A helical surface that mixes charges poses a particular problem for an antibody. Lysines and glutamates are comfortable in water, and covering them costs energy unless the binder offers something in return. The site here, on the protein YciF from Verrucomicrobiota, carries both, along with a few nonpolar side chains and a neighbouring loop.

The target sequence is: MKLDTLQKLYTEELRDLYNAENQLLKALPKMAKAASSEELKNAFEKHLEQTKGHVERLEQVFEELGETRRVRHAVL

The starting antibody Fv is: VH: EVQLQESGPGLVKPGGSLSLSCAASGFTFSDFYMSWVRQTPERGLEWVAYIKPDGTVSYAPSTVKGRFTVSRDNAKNTLYLQMNSLTSEDTAVYYCAASEKYGVPANSYWGQGTLVTVSS VL: DIQMTQSPASLSASVGDRVTITCRASENDNSYRAWYQQKPGKSPKLLVYNDDDLEEGVPSRFSGSGSGTDFSLTISSLQPEDFATYYCQHLTVRRQTFGSGTKLEIK

All structures and outcomes are computed, not measured, with each swap judged by how a structure prediction rates the interface. Numbering runs sequentially along each chain. Binder residues are marked VH or VL, and unmarked residues belong to the target. Each variant is compared with the parent sequence, meaning the best design up to that point.

The first variant swaps VL valine 93 to methionine in CDR-L3, where the valine rests against the target's Lys52, Val55 and Glu56. It ranks better and becomes the parent sequence. Methionine keeps those neighbours and adds a backbone hydrogen bond to Glu59. In CDR-L1, VL Asn28 gains a backbone pairing with Val71 and VL Asn30 meets Tyr18, although VL Arg94 loses its salt bridge to Glu59. The longer, flexible side chain may seat the light chain more comfortably.

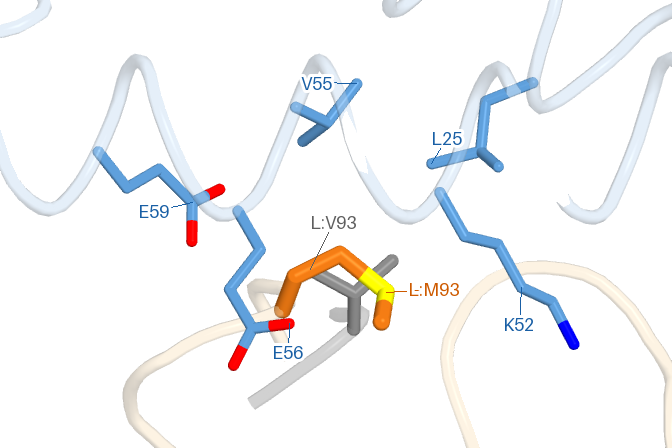
VL valine 93 to methionine near Lys52, Val55, Glu56 and Glu59, with the old side chain gray, the new one orange and target residues blue. Throughout, dashed lines are the polar contacts of just the one model drawn; the text counts only contacts that most of the models share.

The next variant combines VH tyrosine 33 to tryptophan, VH tyrosine 102 to leucine and VL arginine 95 to tyrosine. VH Tyr33 in CDR-H1 grazes Glu49 and Lys52, VH Tyr102 in CDR-H3 makes a backbone hydrogen bond to Lys52, and VL Arg95 in CDR-L3 forms a salt bridge with Glu63. The combination ranks worse. Tryptophan only brushes Glu56, leucine skims Glu45 and Leu48, and the new tyrosine hydrogen bonds to Glu63. Trading a charge pair for a neutral bond may contribute, but the effects cannot be separated.

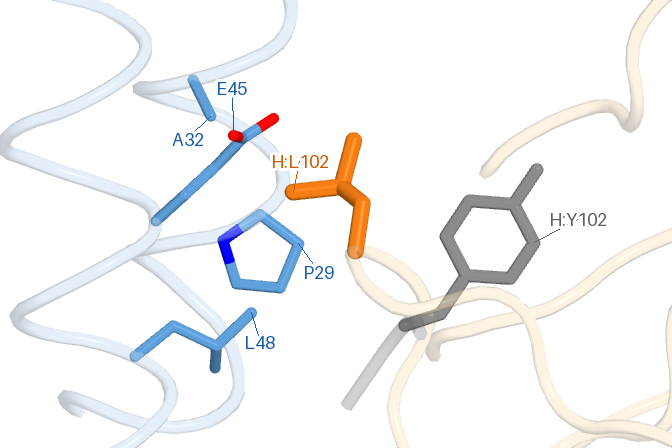
VH tyrosine 102 to leucine, with Pro29, Ala32, Glu45 and Leu48.

Swapping VL arginine 95 to serine changes only that partner of Glu63. This ranks far worse, and the prediction no longer settles on a binding arrangement. Serine is short and neutral, so it probably supplies neither the reach nor the charge that suits the glutamate.

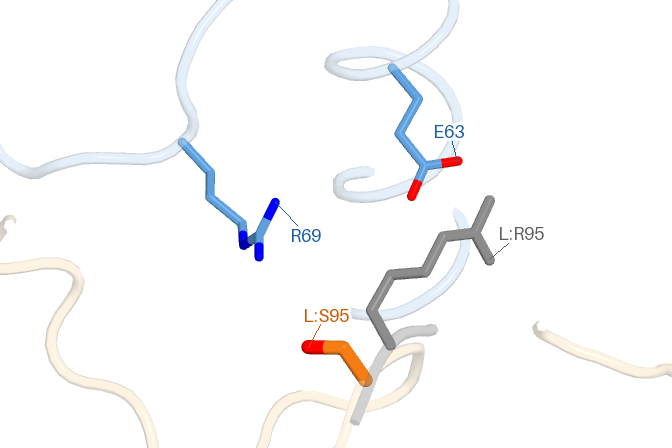
VL arginine 95 to serine, with Glu63 and Arg69.

Another variant joins VH tyrosine 33 to histidine, VL aspartate 52 to leucine and VL arginine 94 to histidine. The tyrosine lightly touches Glu49 and Lys52, as the CDR-L2 aspartate does Lys26 and Lys30. The arginine lies along Glu56, Glu59, Gln60 and Glu63, with a backbone hydrogen bond to Glu59 and a salt bridge to Glu63. The result ranks far worse, with no dependable placement. Removing complementary charge from separate regions is a plausible cause, though no single swap can be blamed.

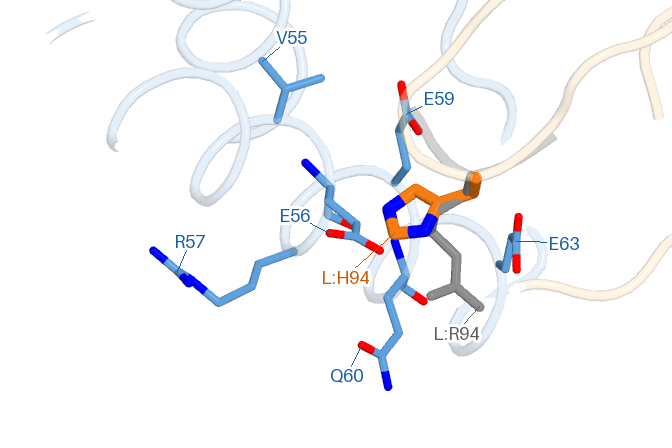
VL arginine 94 to histidine, laid onto the parent's pose beside Glu56, Glu59, Gln60 and Glu63.

VL arginine 94 to glutamine alters the same CDR-L3 residue alone, amid its glutamate neighbours. It ranks worse, and its position on the target is uncertain. Glutamine is still fairly long and polar, which suggests that arginine's positive charge matters here.

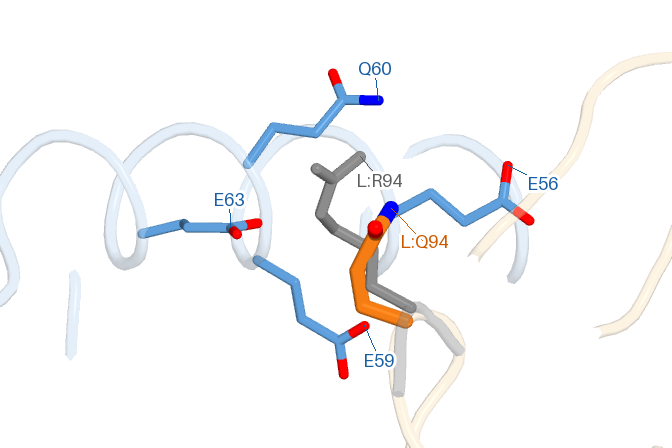
VL arginine 94 to glutamine, with Glu56, Glu59, Gln60 and Glu63.

In CDR-H2, VH tyrosine 50 to phenylalanine removes the hydroxyl from a residue that just reaches Glu56. The variant ranks worse. Phenylalanine finds no lasting contact. VL Asn50 gains contact with Lys26, but VL Asn28 loses its packing against Val71, and VL Asn30 against Tyr18 and Asn22. The hydroxyl may help orient the Fv, although its faint local contact does not explain the result.

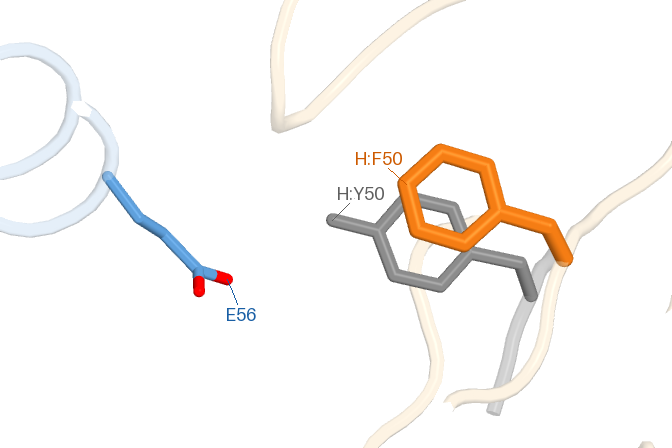
VH tyrosine 50 to phenylalanine, with Glu56.

In the same loop, VH serine 58 to isoleucine replaces a residue with no consistent target contact. This one ranks better and is carried forward. Isoleucine leans against Glu56, while VH Tyr33 gains a hydrogen bond to Glu49 and VL Arg94 a salt bridge to Glu56. A glutamate has a nonpolar stem beneath its charged tip, and isoleucine may cover that stem while leaving the tip free to pair.

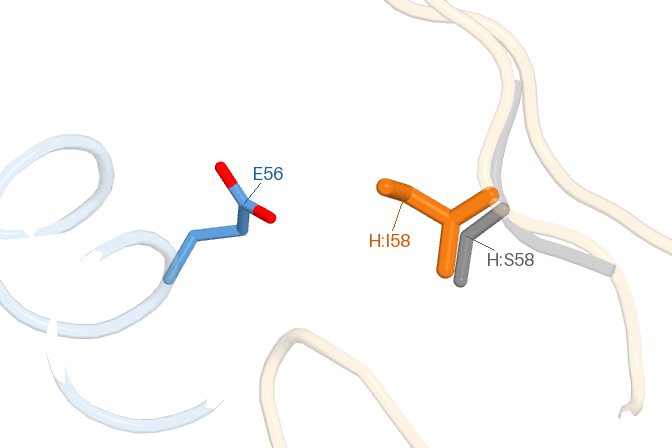
VH serine 58 to isoleucine, with Glu56.

VL aspartate 52 to methionine changes a residue that forms a salt bridge with Lys30 in the updated parent sequence. It ranks far worse, and the binder cannot be placed reliably. A nonpolar side chain cannot balance the lysine's charge, which likely accounts for the drop.

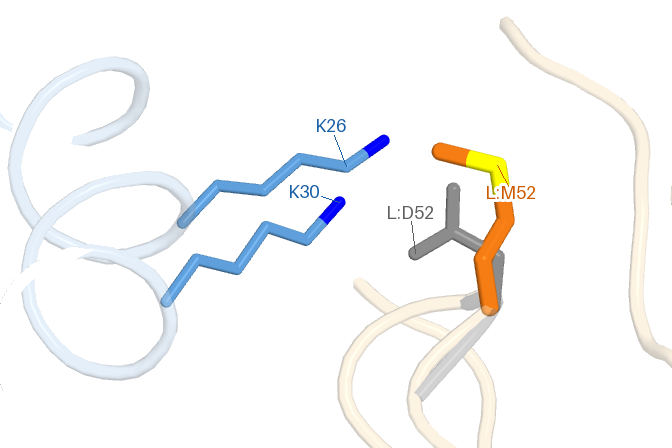
VL aspartate 52 to methionine, laid onto the parent's pose beside Lys26 and Lys30.

Next come VL tyrosine 32 to phenylalanine, VL aspartate 52 to asparagine and VL threonine 92 to alanine together. The CDR-L1 tyrosine hydrogen bonds to the side chain and backbone of Asn22 and also lies against Leu25 and Lys26. The aspartate pairs with Lys30, and the threonine grazes Tyr18, Glu59 and Arg69. This set ranks far worse. Phenylalanine now sits against Arg15 and Tyr18, the other new residues hold no contact, and VH Ile58 leaves Glu56. Losing the polar interactions may let the binder slip, though each swap's share is unknown.

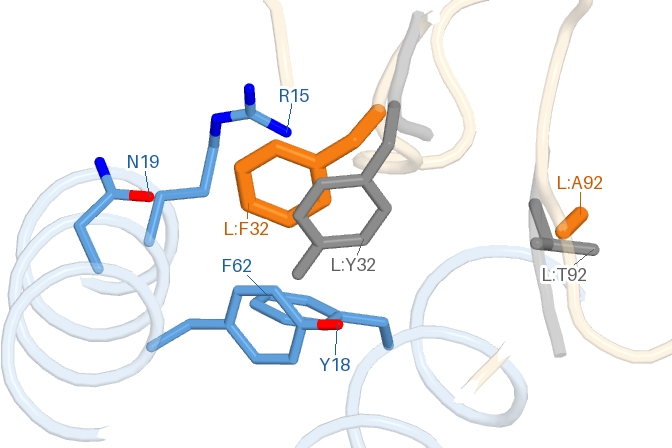
VL tyrosine 32 to phenylalanine and VL threonine 92 to alanine near Arg15, Tyr18, Asn19 and Phe62, with the old binder laid onto the new pose.

A further variant carries VH valine 104 to tryptophan, VL aspartate 29 to tyrosine and VL methionine 93 to arginine. The valine has no regular partner, the aspartate skims Tyr18, Arg69 and Arg70, and the methionine covers Lys52, Val55 and Glu56. Together they rank far worse. Tryptophan reaches Leu25 and Lys52, and arginine touches Glu56 and pairs with Glu59, but tyrosine engages nothing. VH Tyr33, VH Ile58 and VL Asn30 all lose contacts, so the bulkier residues may gain their interactions at the expense of the wider fit.

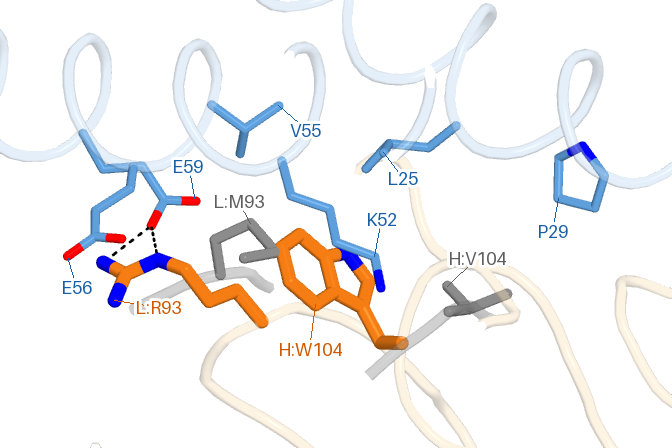
VL methionine 93 to arginine and VH valine 104 to tryptophan, with Leu25, Lys52, Val55, Glu56 and Glu59.

VH tyrosine 33 to tryptophan then appears alongside VL tyrosine 49 to glutamate and VL asparagine 50 to leucine. Each old residue makes a hydrogen bond: VH Tyr33 to Glu49, the framework residue VL Tyr49 to Lys33, and VL Asn50 to the backbone of Lys26. The variant ranks far worse. Tryptophan loses touch with the target, glutamate scarcely reaches Lys33, and leucine rests on Lys26 and Pro29. VL Ser31 bonds to Lys26 and VL Asp53 pairs with Lys33, but these gains apparently fail to offset the lost hydrogen bonds, including those from VL Tyr32 to Asn22.

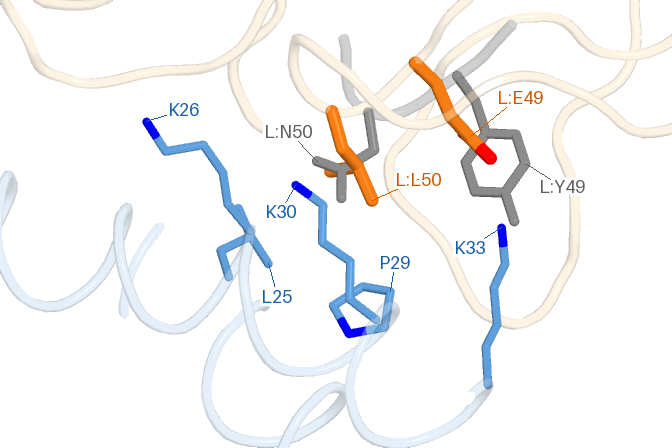
VL asparagine 50 to leucine and VL tyrosine 49 to glutamate, with Lys26, Pro29, Lys30 and Lys33.

VL aspartate 52 to glutamine puts a neutral amide in place of the acid paired with Lys30. It ranks far worse. Glutamine finds no stable partner and the binder shifts, taking VH Ile58 off Glu56 and VL Asn30 off Tyr18 and Asn19. Since polar and nonpolar replacements both fare poorly, the negative charge itself is probably what counts.

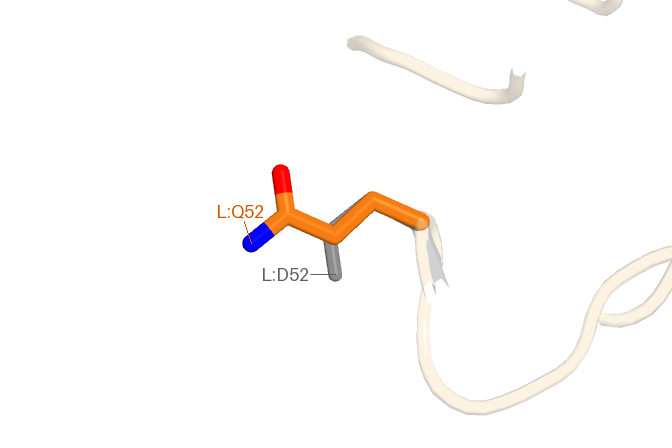
VL aspartate 52 to glutamine, with the old binder laid onto the new pose and no target residue near enough to draw.

With VL tyrosine 32 to isoleucine, a branched side chain replaces the ring that bonds to Asn22 and covers Leu25 and Lys26. The variant ranks about the same, so the parent sequence stays. Isoleucine retains only the contact with Lys26. The tyrosine's hydrogen bonds therefore seem dispensable, perhaps because water serves Asn22 nearly as well.

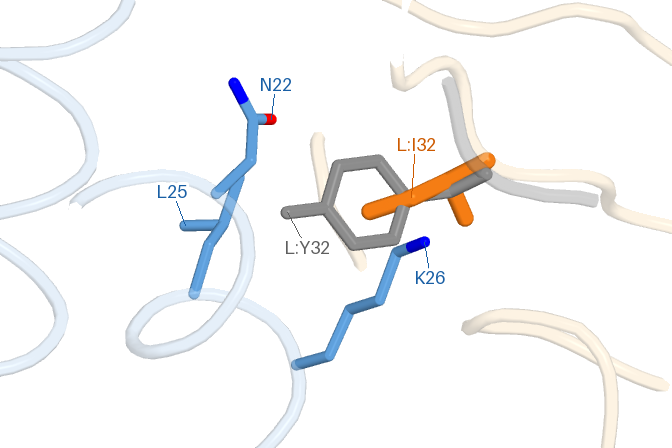
VL tyrosine 32 to isoleucine, with Asn22, Leu25 and Lys26.

VL asparagine 28 to tryptophan enlarges a residue that touches Val71 and hydrogen bonds to it, backbone to backbone. The ranking is essentially unchanged, and the swap is not kept. Tryptophan preserves the same interactions, as might be expected where the main chain does the bonding.

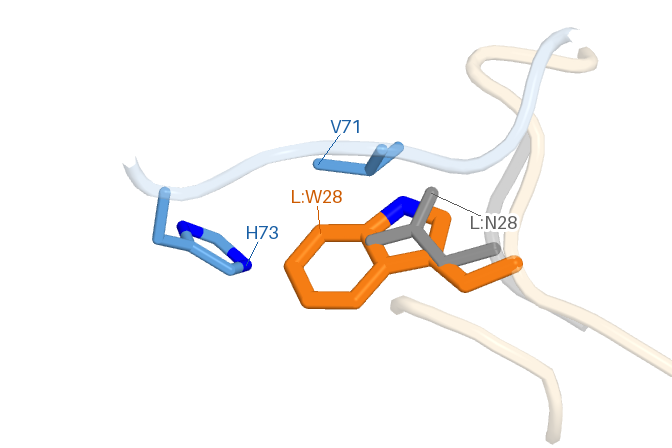
VL asparagine 28 to tryptophan, with Val71 and His73.

Another combination swaps VH proline 53 to lysine, VH tyrosine 102 to alanine and VL glutamate 55 to lysine. Of the old residues, only the tyrosine consistently meets the target, at Glu45 in this parent. The variant ranks better and becomes the parent sequence. VH Lys53 forms a salt bridge with Glu49, VH Ala102 rests on Pro29, and VL Lys55 makes no lasting contact. VH Lys52 also settles against Glu56, and VL Thr92 hydrogen bonds to Glu59. The added charge pair and a slimmer CDR-H3 may both help, but neither is tested alone.

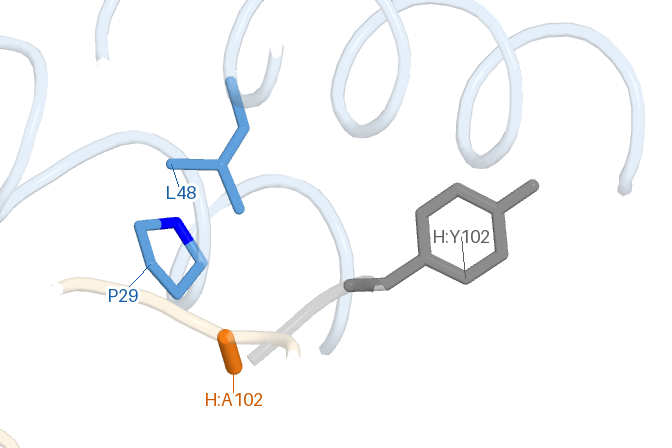
VH tyrosine 102 to alanine near Pro29 and Leu48, with the old binder laid onto the new pose.

VL arginine 94 to alanine shortens a side chain that now forms salt bridges with Glu56 and Glu63 while lying along Glu59 and Gln60. It ranks far worse. Alanine merely brushes Glu59 and Arg69, and VL Thr92 loses its bond to Glu59. Together with the glutamine result, this suggests that the position needs both length and positive charge.

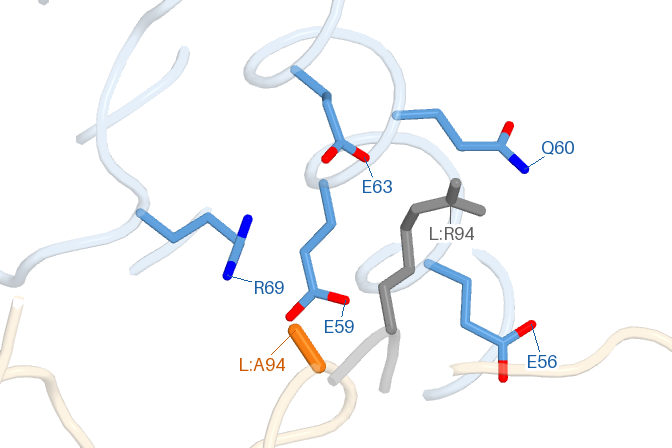
VL arginine 94 to alanine, with Glu56, Glu59, Gln60, Glu63 and Arg69.

The best design overall carries VH proline 53 to lysine, VH serine 58 to isoleucine, VH tyrosine 102 to alanine, VL glutamate 55 to lysine and VL valine 93 to methionine. It ranks far better than the start, and its interface is predicted with confidence.

Its sequence is: VH: EVQLQESGPGLVKPGGSLSLSCAASGFTFSDFYMSWVRQTPERGLEWVAYIKKDGTVIYAPSTVKGRFTVSRDNAKNTLYLQMNSLTSEDTAVYYCAASEKAGVPANSYWGQGTLVTVSS VL: DIQMTQSPASLSASVGDRVTITCRASENDNSYRAWYQQKPGKSPKLLVYNDDDLKEGVPSRFSGSGSGTDFSLTISSLQPEDFATYYCQHLTMRRQTFGSGTKLEIK

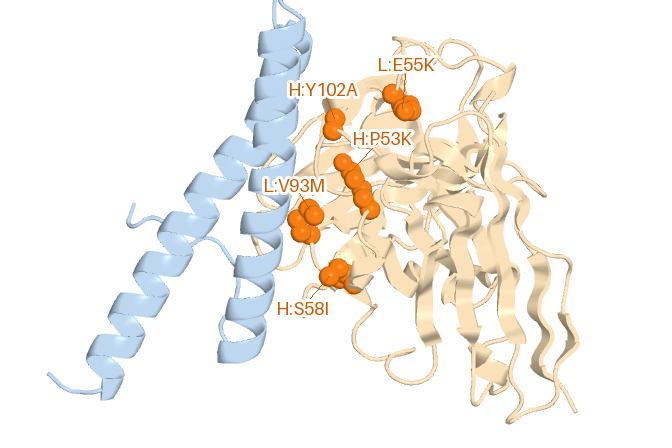
The whole final complex, with the target pale blue, the binder pale orange and the side chains that differ from the start as orange spheres.

The predictions favor a binder that answers each charged region of this target with the opposite charge. Facing Lys26 and Lys30, they favor an acidic CDR-L2, with VL Asp52 flanked by the untested VL Asp51 and VL Asp53. Facing the acidic stretch from Glu56 to Glu63, they favor long, positive side chains at VL Arg94 and VL Arg95, supported by nonpolar packing around Glu56 from VL Met93 and VH Ile58. Tyrosine is preferred to phenylalanine at VH position 50. VH Lys53 opposite Glu49 and the small VH Ala102 against Pro29 are favored as part of a group with VL Lys55.

There is some freedom in CDR-L1, where VL position 28 accepts tryptophan and VL position 32 accepts isoleucine. The predictions argue most clearly against neutralizing VL Asp52, VL Arg94 or VL Arg95, and more tentatively against combinations of bulky swaps that gain a local contact while disturbing the rest of the interface.